The target is a bacterial nucleotidyltransferase domain-containing protein.

Target sequence: MVAAESEIVVIALIVDNTVQIAELCRRQIVRKLEVFGSATTDRFDSATSDVDMIVDLEPYSDDIADRYLDLAYGLEEILGRSVDLITSRSIRNPYFRLAVDSQRETVYEDVNREAAA

Starting minibinder: SAVEKVFELSERILESGRLTNEDIKELTKNFIEAWHEFGENPEGAEEEIEEMKRYFRLLEFLAKSEEIRRALRLMIRVGSRLGKQIRAAKAAQ

Predicted starting complex, target first:
Amino acid sequence: MVAAESEIVVIALIVDNTVQIAELCRRQIVRKLEVFGSATTDRFDSATSDVDMIVDLEPYSDDIADRYLDLAYGLEEILGRSVDLITSRSIRNPYFRLAVDSQRETVYEDVNREAAA
Amino acid sequence: SAVEKVFELSERILESGRLTNEDIKELTKNFIEAWHEFGENPEGAEEEIEEMKRYFRLLEFLAKSEEIRRALRLMIRVGSRLGKQIRAAKAAQ
Repeated sequence: MVAAESEIVVIALIVDNTVQIAELCRRQIVRKLEVFGSATTDRFDSATSDVDMIVDLEPYSDDIADRYLDLAYGLEEILGRSVDLITSRSIRNPYFRLAVDSQRETVYEDVNREAAA
Repeated sequence: SAVEKVFELSERILESGRLTNEDIKELTKNFIEAWHEFGENPEGAEEEIEEMKRYFRLLEFLAKSEEIRRALRLMIRVGSRLGKQIRAAKAAQ
């Protein structure tokens, strides 16, 4: 069992702000938001570490810059630190997915759109 | 390509000496699209990312608002993160 302090710290940041993150994600039509990198390990420094995130913003349309920037800024405001926000499409190639898959945790997912069948 | 568009827009902004919110939105859109192109063909991507970051640092000199500086700094940080992912993927080969 791995009970890393950084996992606890990242989870606390997310748990304490779950409602705000979900509202922001709904406003920007986010399909899925994940955290990865040091934020999922014991190397996370709650005072100084950036938070690395992956976002699924499909479909990509003319307003993508606004959605991306507003999302990134909103996350930084909610979490009180820099957020490095990468699109899930940028790492879709199997080559990149192997580099990140072991270090990612779901923060938000739009289950209502997926459940509507 | 989106990579070429990022370079072209950056050079036009530097030549004009004026960087607007519209320019930042166009840079951001094309930078995101370049990420997707790197995901499809990572060969040479690290060098192109570093060149984009150099342009963004030069563009910071033209930034007249914290909002514009924030967007440029964000793109620089994300470029660095993407470069790390590319290097990590190469090392796993």

All structures and effects here are computed, and none has been confirmed by experiment.

## Mutant 1

With His36 to Ser and Arg70 to Leu, the binder's predicted hold on the target loosens sharply. His36, on the binder's second helix, touches target Tyr60, Arg89 and Ser90 and hydrogen-bonds to Thr87, while the shorter Ser makes no lasting contact. On the fourth helix, Leu70 still meets target Tyr73 but loses the salt bridge to Glu76. Either loss could matter.

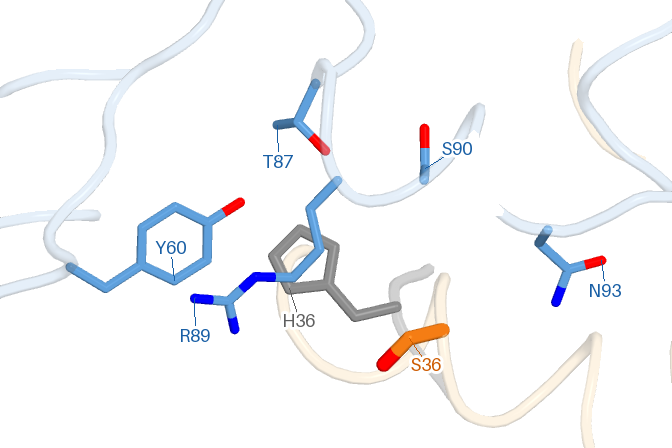
Binder His36 to Ser near target Tyr60, Thr87, Arg89 and Ser90, with the old side chain gray, the new one orange and target residues blue. The close-ups each come from a single predicted structure, whose polar contacts are dashed; some don't hold up in repeat predictions, and the text doesn't count them.

## Mutant 2

The Arg81 to Lys, Lys90 to Ala mutant is predicted to bind about as well as the parent sequence. Lys81 gives up target Phe36 and Ile86 but keeps the Asp52 salt bridge and adds one to Asp84, plausibly an even trade. Binder position 90 makes no steady contact either way.

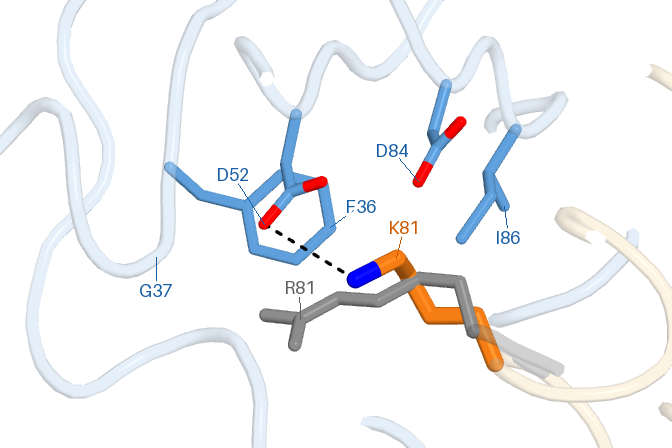
Binder Arg81 to Lys near target Phe36, Asp52, Asp84 and Ile86.

## Mutant 3

After Ile32 to Arg and Ala89 to Leu, predicted affinity falls steeply. In the parent sequence, Ile32 rests against target Tyr68, and Ala89 against Tyr95 and Phe96. The mutant has no reliable binding pose, so added charge or bulk at these aromatic surfaces is only a suspected cause.

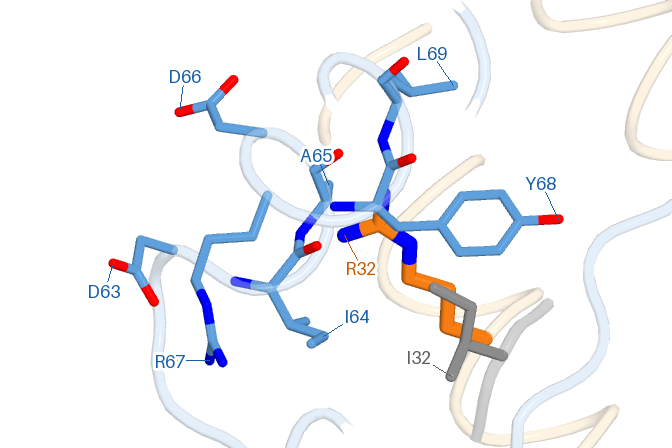
Binder Ile32 to Arg, laid onto the parent's pose, near target Ile64, Ala65 and Tyr68.

## Mutant 4

The binder with Thr28 to Ala and His36 to Glu should bind less avidly than the parent sequence. Ala28 keeps target Leu69 but loses Ala65. Glu36 swaps the histidine's contacts for salt bridges to target Arg89 and Arg92, which apparently do not make up for the combined losses.

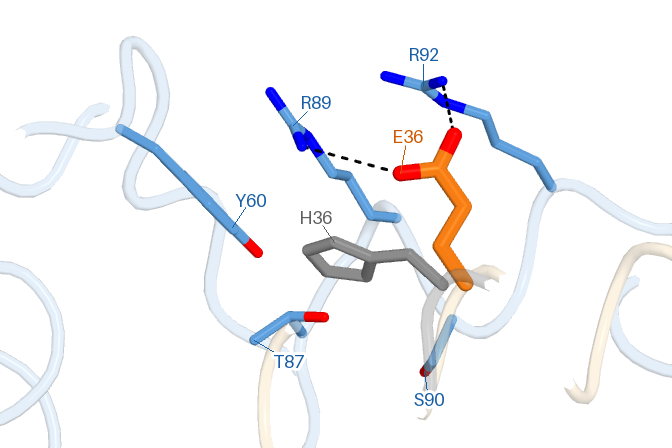
Binder His36 to Glu near target Thr87, Arg89 and Arg92.

## Mutant 5

For predicted binding, Lys25 to Pro with Pro42 to Ile is neutral. Pro25 loses the salt bridge to target Asp66, while Ile42, on the third helix, firms up a glancing contact with target Phe96. The effects may cancel, or both may be small.

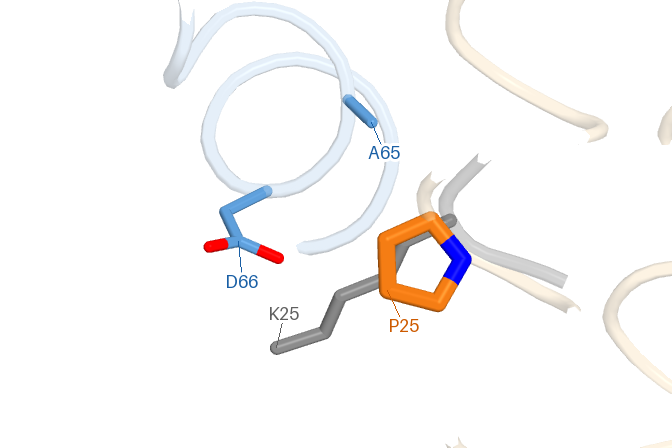
Binder Lys25 to Pro near target Ala65 and Asp66.

## Mutant 6

With Pro42 to Ser and Leu74 to Val, the modelled grip weakens. The shorter, branched Val74 meets target Tyr73 instead of Tyr68, and Ser42 only grazes target Asn93. Since Pro42 has little contact to lose, reduced reach at 74 seems the likelier cause.

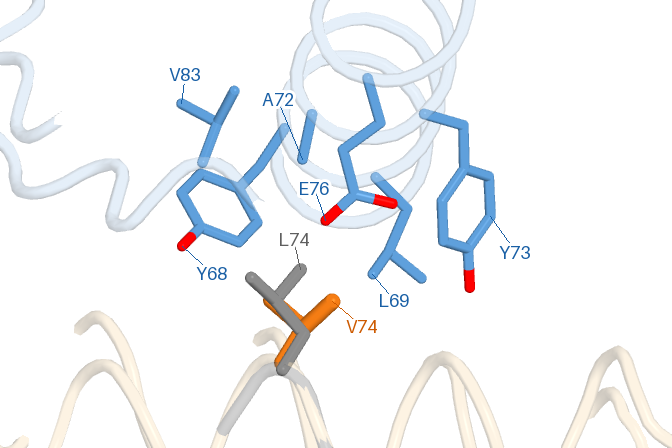
Binder Leu74 to Val near target Tyr68 and Tyr73.

## Mutant 7

The Arg81 to Ile, Ile86 to Leu mutant comes out equivalent to the parent sequence in predicted binding. Ile81 touches only target Asp84, losing the Asp52 salt bridge. Binder Leu86 leaves target Phe96, but binder Leu82 takes up that ring. Several other contacts also vanish, so the contacts do not readily explain the tie.

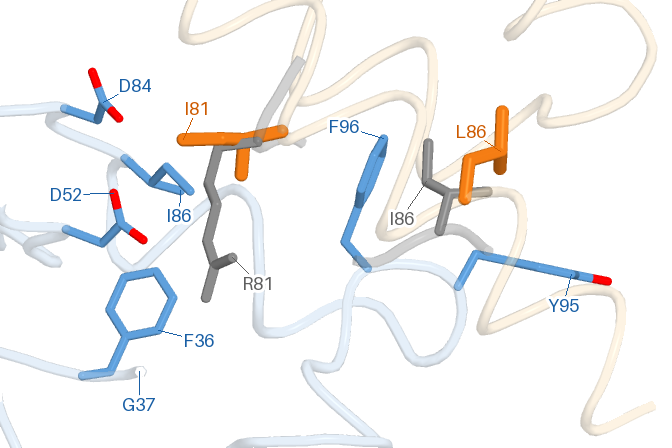
Binder Arg81 to Ile and Ile86 to Leu near target Asp52, Asp84, Tyr95 and Phe96.

## Mutant 8

Following Arg81 to Lys and Gln85 to Met, predicted affinity increases. Lys81 keeps the salt bridge to target Asp52 and touches Phe36 and Asp84. Where Gln85 only skims a hydrophobic patch, the flexible, nonpolar Met settles against target Phe36 and Ile86. The tie in mutant 2 points toward Met85 as the helpful change, though it is never tested alone. This becomes the parent sequence.

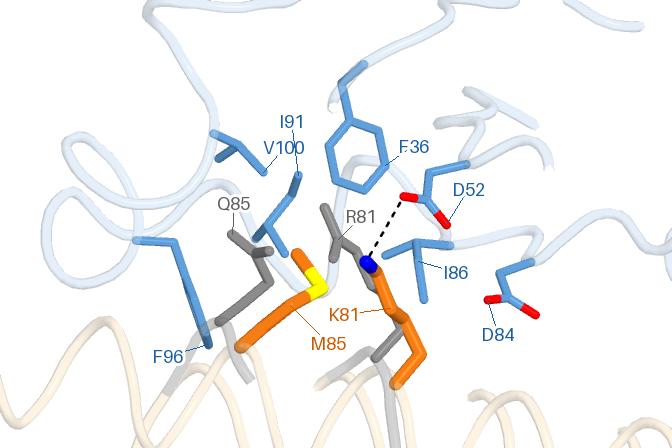
Binder Arg81 to Lys and Gln85 to Met near target Phe36, Asp52, Ile86 and Phe96.

## Mutant 9

Carrying Arg70 to Glu and Lys81 to His, the binder should bind far less avidly than the new parent sequence. Glu70 loses the salt bridge to target Glu76 and hardly meets Tyr73. His81 stays against target Phe36 and Asp52 but forms no salt bridge, and binder Met85 loses target Ile86. Positive charge disappears beside two acidic sites at once, which may explain the drop.

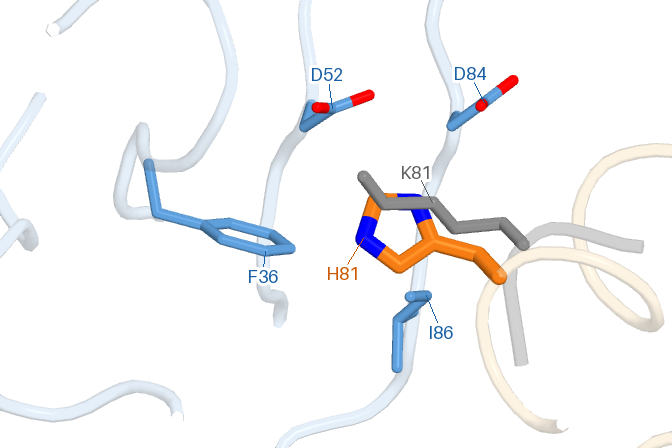
Binder Lys81 to His near target Phe36, Asp52, Asp84 and Ile86.

## Mutant 10

Thr28 to Leu with Ala71 to Leu is predicted to be strongly detrimental. Leu28 adds target Tyr68 to its contacts with Ala65 and Leu69. Leu71 also reaches target Leu69 and keeps its backbone hydrogen bond to Tyr73. The added contacts do not explain the loss, though two larger side chains may crowd this target helix.

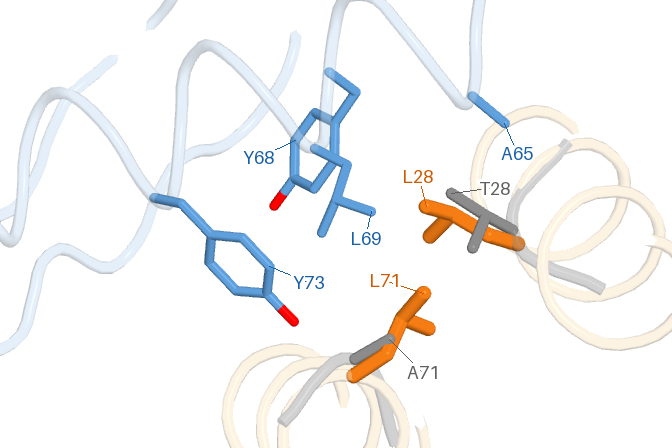
Binder Thr28 to Leu and Ala71 to Leu near target Ala65, Tyr68, Leu69 and Tyr73.

## Mutant 11

With His36 to Asp and Glu51 to Arg, the predicted hold is essentially unchanged. Asp36 loses the hydrogen bond to target Thr87 but forms a salt bridge with Arg89, which may compensate. Binder position 51 has no stable target contact before or after.

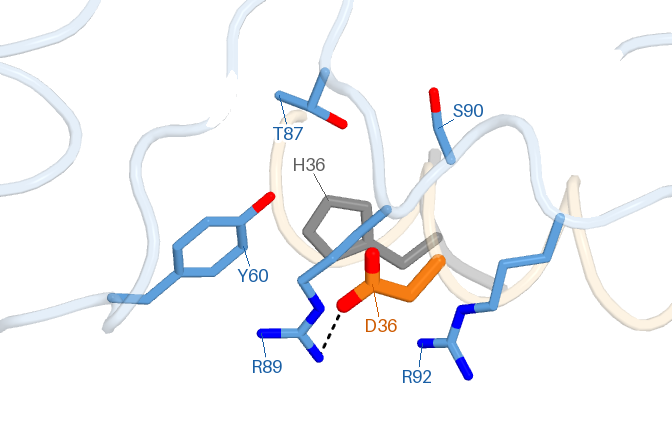
Binder His36 to Asp near target Thr87, Arg89 and Arg92.

## Mutant 12

The Lys29 to Phe, Arg70 to Val mutant is predicted to bind worse than the parent sequence. Phe29 and Val70 still touch target Ile64 and Tyr73, respectively, but their salt bridges to Asp62 and Glu76 are gone. Binder Ala71 also loses its backbone hydrogen bond to target Tyr73. The cost may be spread across these polar contacts.

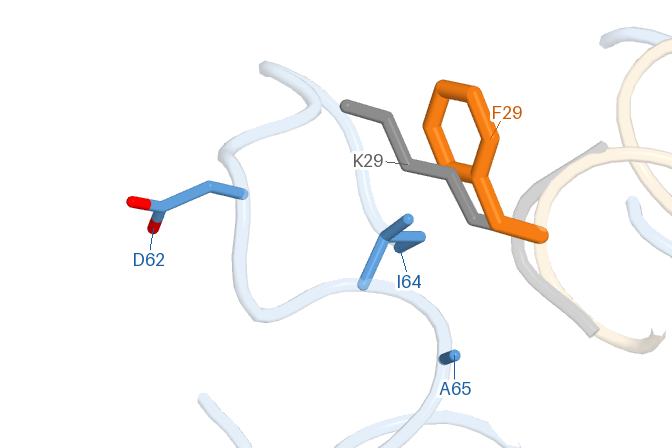
Binder Lys29 to Phe near target Asp62 and Ile64.

## Mutant 13

After Thr28 to Tyr and Lys81 to Asn, computed affinity drops heavily. Tyr28 trades target Ala65 for Tyr68 while keeping Leu69. Asn81 hydrogen-bonds to target Asp84 but loses Phe36 and the Asp52 salt bridge. Ile81 loses those too in mutant 7 and still ties, so bulk at 28 is a reasonable suspect.

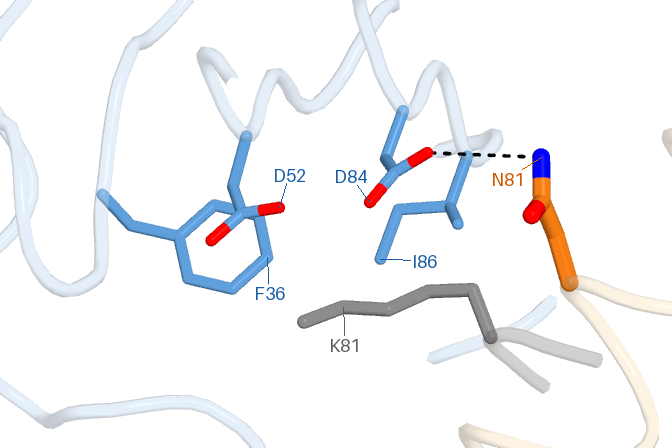
Binder Lys81 to Asn near target Phe36, Asp52 and Asp84.

## Mutant 14

The binder with His36 to Asp and Arg77 to Lys should bind about as avidly as the parent sequence. Asp36 again pairs with target Arg89. Lys77 loses the salt bridge to target Glu76, keeps its bonds to Asp84 and the Val83 backbone, and hydrogen-bonds to Ser82. Either positive side chain seems to suit this spot.

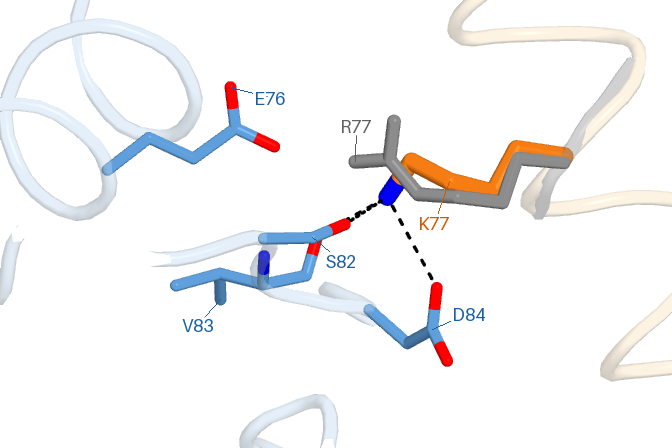
Binder Arg77 to Lys near target Glu76, Ser82, Val83 and Asp84.

## Mutant 15

For modelled binding, Arg70 to Asn with Leu74 to Gly is highly detrimental. Asn70 loses target Tyr73 and Glu76, and Gly74 loses the leucine's light contacts around target Tyr68, Leu69 and Ala72. Binder Ala71's backbone hydrogen bond goes too. Glycine may both leave a gap and destabilize the binder's helix.

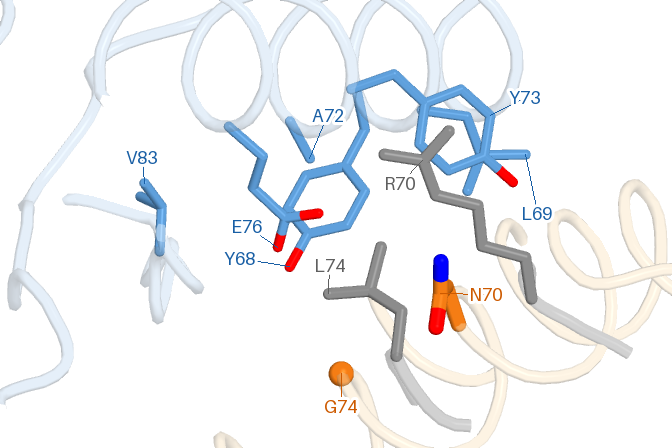
Binder Leu74 to Gly and Arg70 to Asn near target Tyr68, Ala72, Tyr73 and Glu76.

## Mutant 16

With Pro42 to Ile and Arg70 to Glu, the predicted hold stays about the same. Ile42 touches target Tyr95, as the proline does. Glu70 loses the salt bridge to target Glu76 but stays against Tyr73. That bridge therefore looks dispensable, which shifts suspicion in mutant 9 toward His81 or the combination.

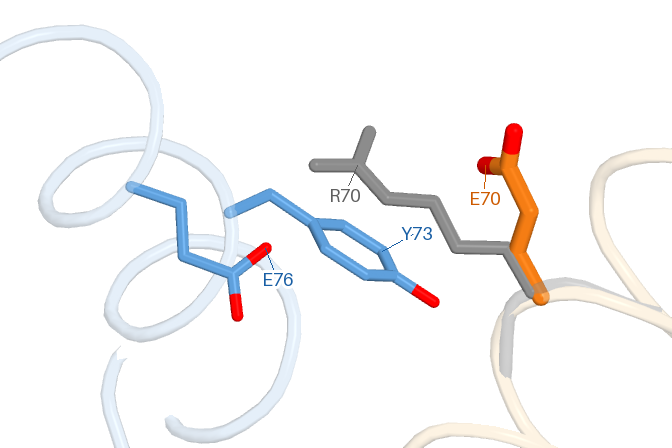
Binder Arg70 to Glu near target Tyr73 and Glu76.

## Mutant 17

The Thr28 to Val, Trp35 to Gln mutant is predicted to bind better than the parent sequence. Val28 keeps threonine's size and its contacts with target Ala65 and Leu69, offering these nonpolar residues a methyl in place of a hydroxyl. Trp35 lies against target Tyr68, Ile86, Thr87 and Ser90, whereas Gln35 hydrogen-bonds to Tyr68 and the Thr87 backbone. Either mutation could drive the gain, and both are kept.

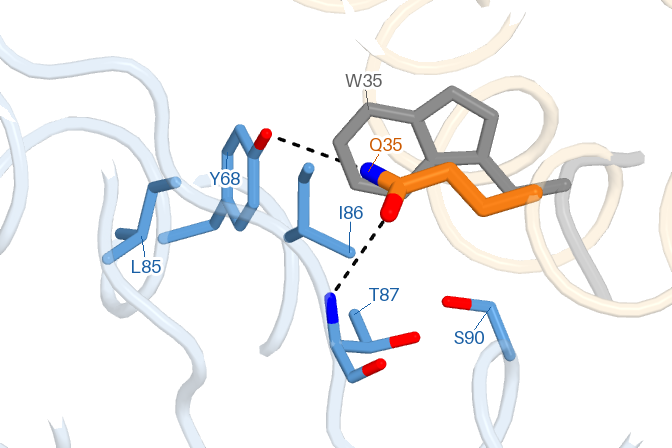
Binder Trp35 to Gln near target Tyr68, Ile86, Thr87 and Ser90.

## What the predictions favor

Mutant 17 is the best design overall, with a confidently modelled interface and far better predicted binding than the start. It carries Thr28 to Val, Trp35 to Gln, Arg81 to Lys and Gln85 to Met.

Final sequence: SAVEKVFELSERILESGRLTNEDIKELVKNFIEAQHEFGENPEGAEEEIEEMKRYFRLLEFLAKSEEIRRALRLMIRVGSKLGKMIRAAKAAQ

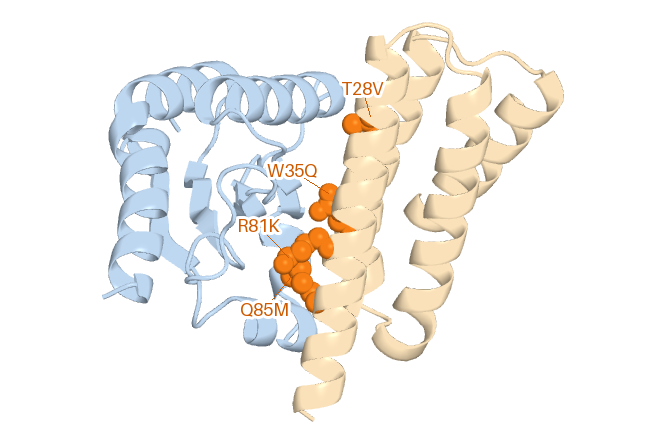
The final complex, with the target pale blue, the binder pale orange and side chains that differ from the start as orange spheres.

Because mutations come in pairs, single-position preferences are inferences. Against the target helix bearing Ala65, Tyr68 and Leu69, the predictions favor fitted nonpolar side chains: Val28, Ile32, Ala71 and Leu74. Beside target Tyr68, Thr87 and Arg89, they favor a hydrogen-bonding Gln at binder position 35 and His or Asp at 36.

The target's acidic Asp52 and Asp84 suit Lys or Arg at binder positions 77 and 81, although Ile81 is tolerated in one mutant. Its hydrophobic Phe36, Ile86, Tyr95 and Phe96 suit binder Leu82, Met85, Ile86 and Ala89. Binder position 70 can apparently do without its salt bridge.

The predictions argue against Ala, Leu or Tyr at binder position 28, Ser or Glu at 36, anything smaller than Leu at 74, and His or Asn at 81. They also disfavor Arg32 with Leu89, Phe29 with Val70, and added bulk at both 28 and 71.